# A nanobody against a bacterial flavodoxin-like fold domain-containing protein

Target sequence: MLLTVFNGSPRGRASNTACLLEPFLEGFSETAGNAYELHYLAREKELEEHIRAFSEAECALWAFPLYTDCMPWAVKNFIEALAPFCGRQSNPSLGFLIHSGFPESLHSHNLKRYLEKLASRLGCPLIGTVIKGGSEGIREQPPAMTRALFRRMRELGQVFGRSGGFDPVLTARLAQPVRFSVWKLPVARIGLKMAELMYWNRMLKGNGAYEKRFARPYSQDNAEE

Starting nanobody (numbered sequentially, not by an antibody scheme): EVQLVESGGGVVQPGGSLRLSCVASRIDVESVDMAWYRQTPGNQRDWLATILKSGSTNYADSVKGRFTVSRDNAKNTVYLQMNSLRPEDTALYYCRDQHDSYWGQGTLVTVSS

Predicted complex (target, then binder):
């Protein structure tokens, strides 16, 4: 199958998003008859080609970072540009690969609900959502710290290539904090543990406010602004 | 900007063969994944074949066993060898860097008796 990939990172090819996609697409391409094409949403002058690629796709993967509970500007722009395609029967199935600097999975609940609503309003069958926490500085980390992560991304791509879906066990592992790779760095371990606790407590206190921050796509509440 | 120049198209009889060439500039064809597409008038571009930077190849079912993608890194060129050509292979053929949105003018292949 041809997989149409949208990289929504502001940093394009130099992004942590690209670092995660590379082993995934390698694993995906191991299945005979699979191919991908990649589009960088940060290249705003190419928006018409991004729209065309979406409109012609059968299967699409959107990959982007999450910044302080917000998606990148280029991804928001793309969503808005796709409004005329809402409810088309020929719209692609959608998968999402999201990463965050924080190592917890509670962002994932509200984000998954938002992405489910987005796919539904577009009229795109949802393949699933993979969320990887603790992704800051992946490109700057030594290979020994990232080898297991990239192997898991490759395996996730291999399963996606064979089945058209995300492996649930690998998805769950990617959502968990990176404990073994940072365990050998005591200062980083303490910092990640504290961030995990603080983030968890914040999510529990702010569930309602957090849900409003991921306002319903194409909802009337957004139109008032 | 990356530039890709397709050539080697022409008119051929059914069952014939053609070799398409794609000369790249401003990228090394060995450092990226390169692909071939084709388009008939009024239709979408169809993916045909990919050569990964690793050298591994993948093909669409419609061309598997008839088409072969290869590259020559010294000439910075990607090839599509097309054998056992059929009238339905008549199209405009494009090469692409799989990390780029650029579509060149392509090279026309006509298969007619």
């Amino acid at each position: 199958m041809l997989l149409t990939v949208f990289n929504g990172s502001p940093r394009g090819r130099a992004s942590n998003t690209a670092c995660l996609l590379e082993p995934f697409l390698e694993g995906f391409s191991e299945t005979a008859g699979n191919a991908y094409e990649l589009h960088y949403l940060a290249r705003e002058k190419e928006l018409e080609e991004h729209i065309r690629a979406f409109s012609e796709a059968e299967c699409a993967l959107w990959a982007f970072p999450l910044y302080t509970d917000c998606m990148p500007w280029a991804v928001k722009n793309f969503i808005e540009a796709l409004a005329p395609f809402c409810g088309r029967q020929s719209n692609p199935s959608l998968g999402f690969l999201i990463h965050s600097g924080f190592p917890e999975s509670l962002h994932s609940h509200n984000l998954k609900r938002y992405l489910e609503k987005l796919a539904s309003r577009l009229g795109c069958p949802l393949i699933g959502t993979v969320i990887k926490g603790g992704s800051e500085g992946i490109r700057e980390q030594p290979p020994a710290m990232t080898r297991a992560l990239f192997r898991r991304m490759r395996e996730l791509g291999q399963v996606f290539g064979r089945s058209g879906g995300f492996d649930p066990v690998l998805t769950a592992r990617l959502a968990q904090p990176v404990r073994f790779s940072v365990w050998k760095l005591p200062v980083a371990r303490i910092g990640l543990k504290m961030a995990e606790l603080m983030y968890w407590n914040r999510m529990l206190k702010g569930n309602g406010a957090y849900e409003k921050r991921f306002a319903r796509p194409y909802s009337q509440d957004n139109a008032e602004e | 900007e990356v530039q890709l120049v397709e050539s080697g198209g022409g008119v051929v009889q059914p069952g014939g063969s053609l070799r398409l060439s794609c000369v790249a500039s401003r990228i090394d064809v060995e450092s990226v994944d390169m692909a071939w597409y084709r388009q008939t008038p009024g239709n979408q571009r169809d993916w045909l074949a990919t050569i990964l930077k690793s050298g591994s190849t993948n093909y669409a079912d419609s061309v598997k066993g008839r088409f072969t993608v290869s590259r020559d890194n010294a000439k910075n060129t990607v090839y599509l060898q097309m054998n056992s050509l059929r009238p339905e292979d008549t199209a405009l053929y494009y090469c692409r860097d799989q990390h780029d949105s650029y579509w060149g003018q392509g090279t026309l292949v006509t298969v007619s008796s």

All structures here were modeled, and the binding outcomes drawn from them are predictions, not measurements.

## CDR2 and the start of CDR3

Trial 1 made the mutation T50R in CDR2, where the threonine only grazed the target's A35. The variant underperformed the starting design in silico by a wide margin. It could not be placed on the target with confidence, so there were no new contacts to read. A long, charged arginine probably did not fit where a small side chain had faced the target's strand.

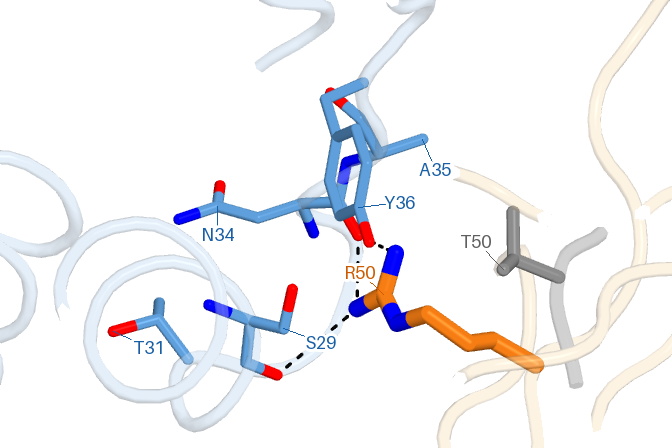
T50R beside target residues S29, N34, A35 and Y36, with the old side chain in gray, the new one in orange and the target's residues in blue. Here and below, any dashes link polar atoms that lie close in one sampled model; a bond that most other predictions lack is treated as absent in the text.

Trial 2 combined R96Q/Q98K in CDR3. The binder's R96 had lightly brushed the target's E37, L38 and H39. Its Q98 had lain against target Y36 and E37, hydrogen bonded to the backbone of Y36, and paired backbone to backbone with L38. The pair was expected to reduce affinity sharply, and no reliable complex emerged. Disturbing the glutamine's hold on the strand was a plausible cause, though the two mutations could not be separated.

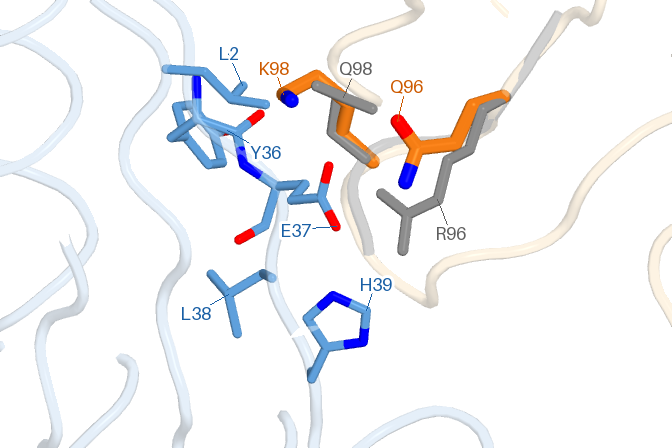
R96Q/Q98K laid onto the earlier design's pose, near target residues Y36, E37, L38 and H39.

In trial 3, K53A removed a CDR2 lysine that formed a salt bridge with E22 on a target helix. This design fell far short of the start in silico, and its position on the target was uncertain. Alanine has neither the reach nor the charge to pair with a glutamate, so the salt bridge probably helped anchor CDR2.

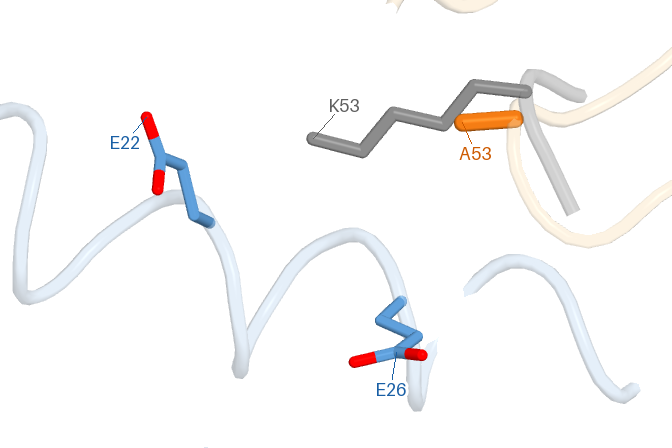
K53A with the target's E22 and E26.

Trial 4 tested N58R/R96H. The CDR2 asparagine had hydrogen bonded to the backbone of target S29, G33 and N34 and rested against N34, while the binder's R96 had only slight contact with the strand. A large loss of affinity was predicted, with no dependable pose. Asparagine's short amide can both donate and accept hydrogen bonds close to a backbone, a role arginine may have been unable to fill. R96H could also have contributed.

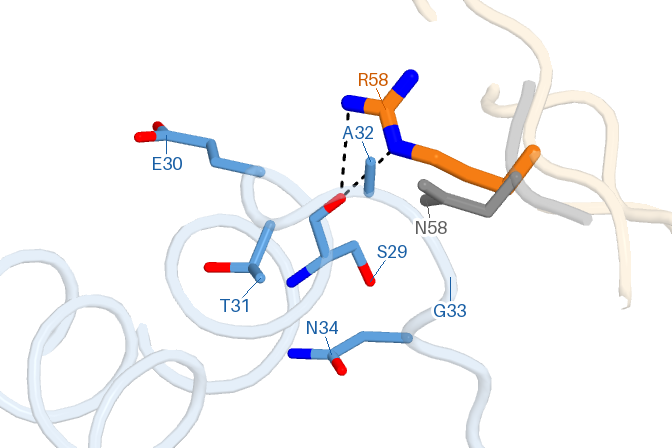
N58R next to the target's stretch from S29 to N34.

## CDR1 and CDR3 along the target's strand

Trial 5 introduced D33P/S101F. In CDR1, D33 had touched and hydrogen bonded to the target's Y36. In CDR3, S101 had hydrogen bonded to target E46 and sat against E46 and E49. The double mutant underperformed badly in silico and lacked a credible binding mode. Proline cannot reproduce aspartate's side-chain hydrogen bond, and phenylalanine would put a large nonpolar ring among glutamates. Either might have been enough.

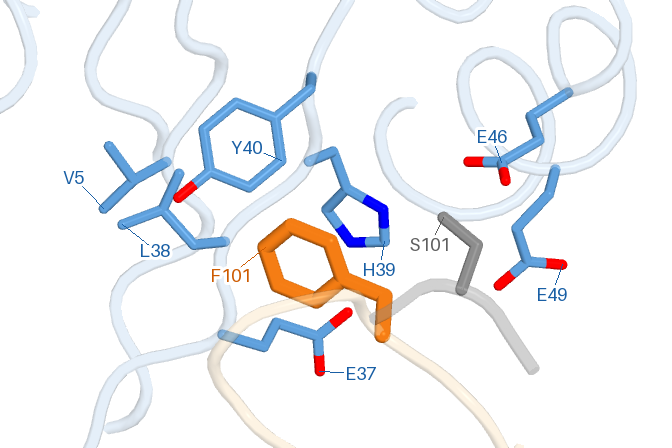
S101F laid onto the earlier design's pose, among target residues H39, Y40, E46 and E49.

D33S/Q98L, in trial 6, changed two binder residues that both hydrogen bonded to the target's Y36 and lay against it. Predicted affinity dropped steeply, and the model settled on no trustworthy complex. Leucine is close to glutamine in size but has no polar group, and serine is shorter than aspartate. The polar contacts around Y36 were probably weakened, although neither mutation could be blamed individually.

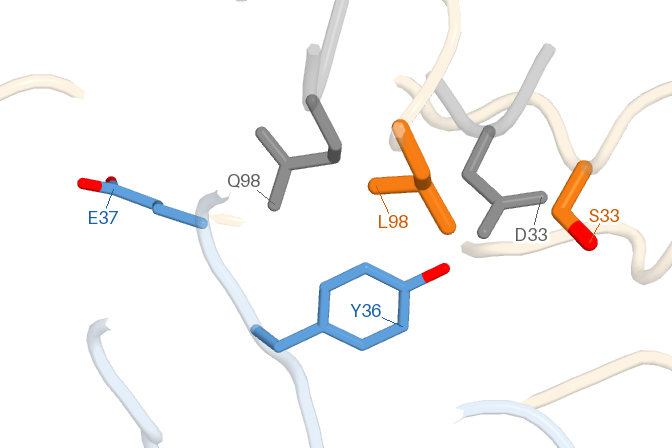
D33S/Q98L with the target's Y36 and E37.

Trial 7 made Q98R alone, at the CDR3 position that ran along target Y36, E37 and L38. It, too, was expected to reduce affinity greatly, and its placement was unresolved. A positive charge near the target's E37 might look attractive, but designs carrying lysine, leucine or arginine here had all lost their pose. This suggested that the site needed glutamine's particular length and hydrogen-bonding pattern.

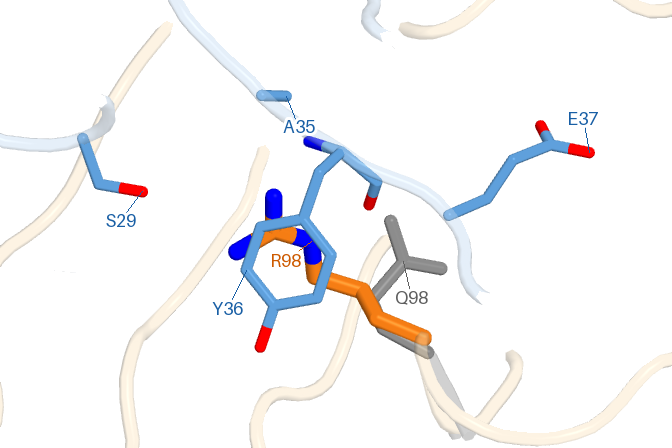
Q98R laid onto the earlier design's pose, beside target residues A35, Y36 and E37.

## CDR3 near the target's R13, R43 and E46

Trial 8 paired D97E/S101E. The binder's D97 had been in marginal contact with target R13, and its S101 had faced target E46 and E49. The variant did much worse than the start in silico, with no convincing docked structure. A glutamate at 101 would add bulk and negative charge next to acidic target residues, making crowding and repulsion likely explanations. The effect of D97E by itself remained unknown.

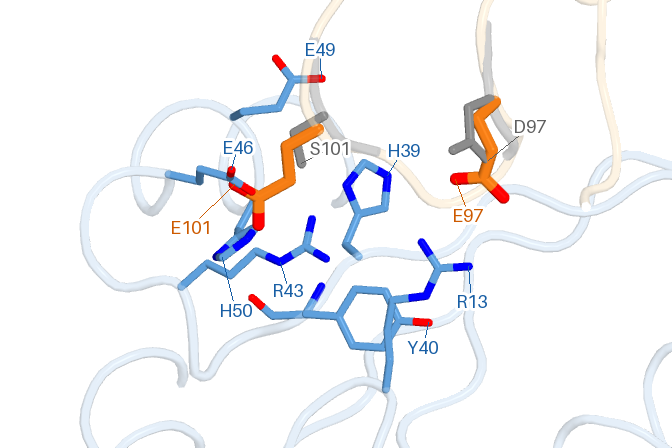
D97E/S101E laid onto the earlier design's pose, with target residues R13, R43, E46 and E49.

Trial 9 made S101G, removing the serine side chain that hydrogen bonded to target E46 and touched E49. The mutation was expected to enhance affinity greatly, and this became the best design so far. The glycine itself only skimmed target L38, Y40 and R43, but its neighbors shifted. The binder's D100 gained a backbone hydrogen bond to target R43, and its Y102 came to rest on the same arginine. In exchange, binder Q98 lost its contact with target E37 and its backbone pairing with L38, and binder N58 no longer leaned on target N34. Glycine's small size and backbone freedom probably let CDR3 settle differently, which would also fit the poor results of the designs with larger residues at 101.

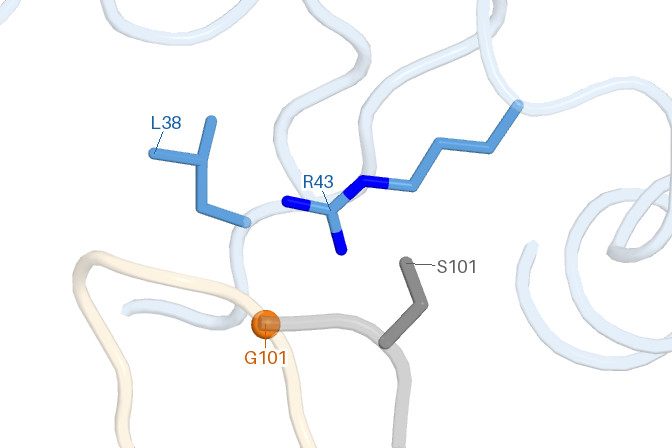
S101G with the old binder laid onto the new pose, near the target's L38 and R43.

Trial 10 added D100E to the S101G design. The aspartate had formed a salt bridge with target R13 and a backbone hydrogen bond to R43. The variant underperformed the best design so far in silico. Its glutamate kept both interactions, lay against R13 and even added a salt bridge to R43, so the contacts did not explain the loss. One possibility was that the longer, more flexible side chain cost more to hold in place than the added ion pair returned.

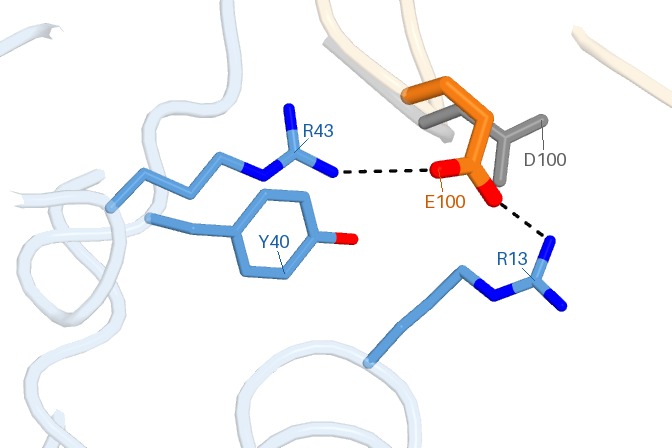
D100E with target residues R13, Y40 and R43.

In trial 11, Y102D replaced the CDR3 tyrosine that rested on the target's R43. A severe reduction in affinity was predicted, and the complex could not be modeled with confidence. Although aspartate could in principle pair with arginine, it removed a broad aromatic surface and brought another negative charge near target E46. Either change may have unsettled the loop.

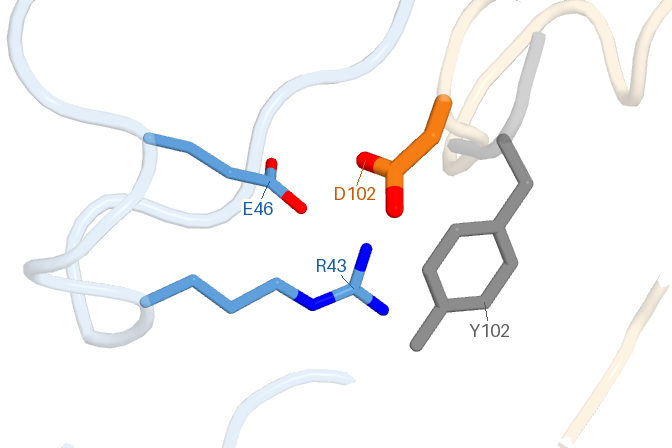
Y102D laid onto the earlier design's pose, near the target's R43 and E46.

Trial 12 made two conservative substitutions, R96K/Y102F. In the best design so far, binder R96 lay against target E37 and hydrogen bonded to the backbone of L38, while binder Y102 touched target R43. The pair underperformed heavily in silico. The lysine made only faint contact with E37 and L38, and the phenylalanine had no lasting partner. Binder N58 gained contact with target A32, but the framework's Y37 and W103 lost their hydrogen bonds to target E37 and E49, and binder H99 left target R13. Arginine's branched head group and tyrosine's hydroxyl may have helped position the wider interface, but their shares could not be told apart.

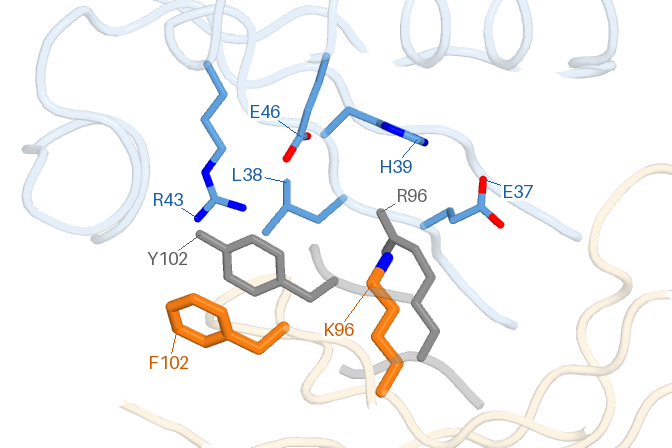
R96K/Y102F with target residues E37, L38, H39, R43 and E46.

## CDR1 and CDR2 beside the target's loops

Trial 13 tested V32Y in CDR1, where the valine had slight contact with target R13. The mutation was expected to reduce affinity. The tyrosine found no consistent partner on the target, and binder H99 lost its contact with R13, while binder N58 gained one with target G33. The larger ring may have nudged CDR3 without contributing anything itself.

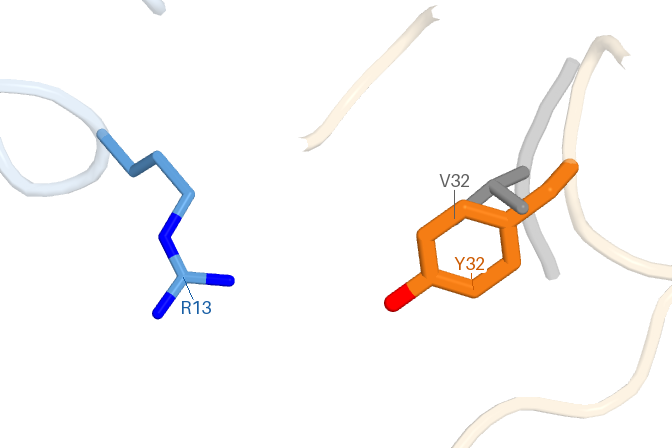
V32Y near the target's R13.

Trial 14 combined Y59R/R96Y. The CDR2 tyrosine had just reached target G33, and the CDR3 arginine had engaged target E37 and the backbone of L38. In silico, the variant fell well behind the best design so far. Both new residues kept their predecessors' contacts, yet binder D33 stopped resting on target Y36, and the framework hydrogen bonds to target E37 and E49 disappeared again. Their loss with both lysine and tyrosine at 96 suggested that arginine helped organize this region, although each design carried a second mutation.

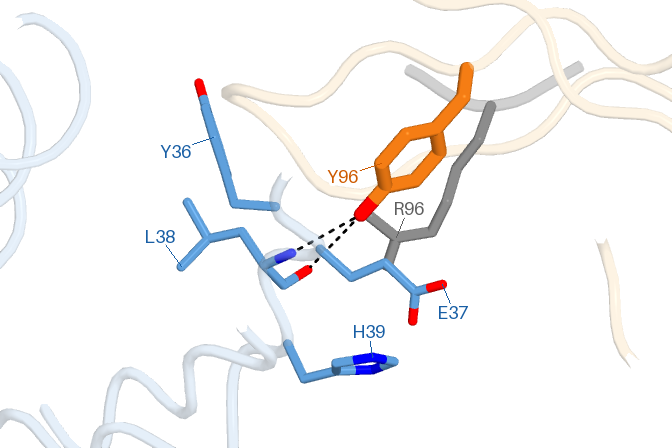
R96Y along target residues Y36, E37, L38 and H39.

Trial 15 made N58G, deleting the CDR2 side chain at a position that hydrogen bonded to the backbone of target S29 and N34. Predicted affinity fell drastically, and no reliable pose was found. As a single mutation, it tied the loss to position 58. The amide probably fastened CDR2 to the target's backbone, though glycine's flexibility could also have loosened the binder.

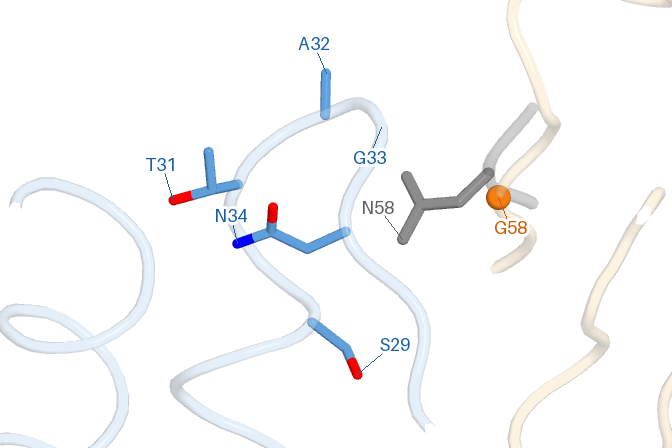
N58G beside the target's S29, T31, A32, G33 and N34.

N58Y/Y59S followed in trial 16, replacing that same hydrogen-bonding asparagine and the neighboring tyrosine that grazed target G33. This design underperformed by a large margin in silico and had no well-defined place on the target. Y59S may have played a part, but designs with arginine, glycine or tyrosine at 58 had all fared alike. The simplest inference was that the site needed a compact polar side chain.

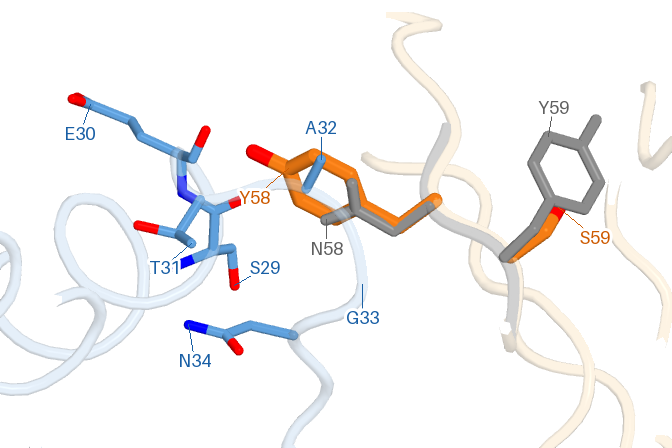
N58Y/Y59S laid onto the earlier design's pose, next to the target's stretch from S29 to N34.

## The target's helix and the R13 loop

Trial 17 introduced L52F/H99W. In CDR2, L52 had rested against target S29. In CDR3, H99 had touched target R13, hydrogen bonded to Y36 and made a backbone hydrogen bond to Y40. The variant outperformed the S101G design in silico and became the best design so far. The phenylalanine kept S29 and also reached target A35. The tryptophan retained the backbone bond to Y40 and, in place of histidine's other contacts, lay against target A18, E22, Y36 and L38, between helix and strand. Binder R45 gained a salt bridge with target E56, and binder N58 added a hydrogen bond to the backbone of target T31 and contact with A32. Binder Y102 no longer touched target R43. The larger rings probably covered nonpolar surface more fully, but neither was tested alone.

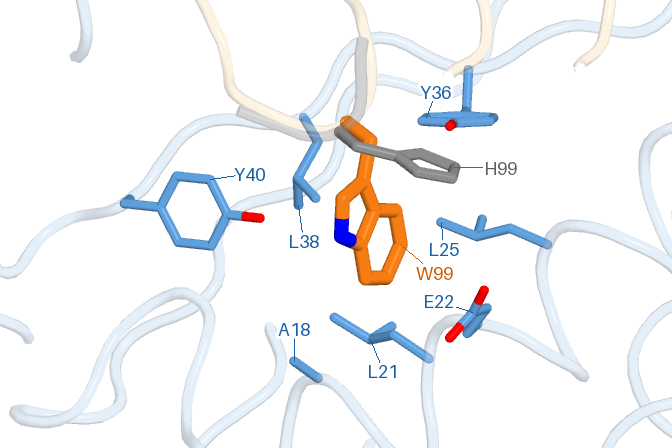
H99W among target residues A18, L21, E22, L25, Y36 and L38.

Trial 18 added S54N/D100N. The CDR2 serine had no persistent target contact, while the CDR3 aspartate lay against target R13, formed a salt bridge with it and made a backbone hydrogen bond to R43. Predicted affinity was essentially unchanged, and the mutations were not carried forward. Binder N54 also stayed clear of the target. Binder N100 replaced the salt bridge with a hydrogen bond to R13 and kept the backbone bond to R43. Together with D100E, this suggested that length mattered more than charge at 100, provided S54N was not masking an effect.

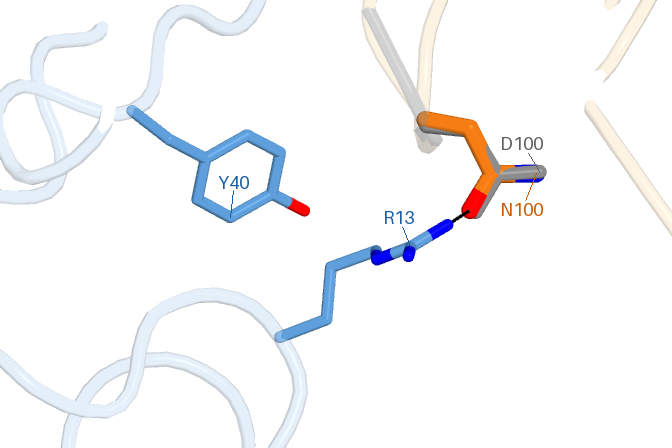
D100N with the target's R13 and Y40.

## The whole interface

The best design overall carried L52F/H99W/S101G. It far outperformed the starting nanobody in silico, and its interface was modeled with confidence.

Final sequence: EVQLVESGGGVVQPGGSLRLSCVASRIDVESVDMAWYRQTPGNQRDWLATIFKSGSTNYADSVKGRFTVSRDNAKNTVYLQMNSLRPEDTALYYCRDQWDGYWGQGTLVTVSS

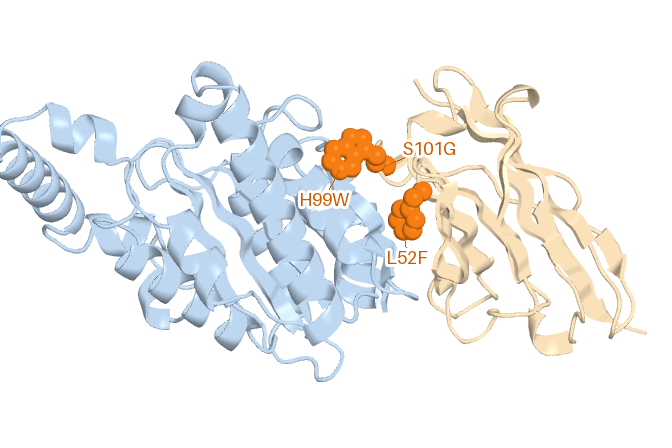
The final complex, with the target in pale blue, the binder in pale orange and the side chains that differ from the start as orange spheres.

The predictions favored a binder that held the target's exposed backbone with well-fitted polar side chains: N58 at the loop from target S29 to N34, and Q98 and probably R96 along the strand from Y36 to L38. They also favored a positive charge at 53, where lysine paired with target E22 and E26. Around this core, binder D33 engaged target Y36, and framework residues Y37, R45, W47 and W103 met target E37, E56, A35 and E49, respectively.

The largest predicted gain came from glycine at binder position 101. Aromatic residues at 52 and 99 were favored as a pair, and position 100 suited a short polar residue facing target R13, either aspartate or apparently asparagine. The models argued against arginine at 50 or 98, tyrosine at 32, glutamate at 100 and aspartate at 102, and, less directly, against bulky or acidic residues at 101. An added salt bridge or a conservative substitution was no guarantee of better predicted binding.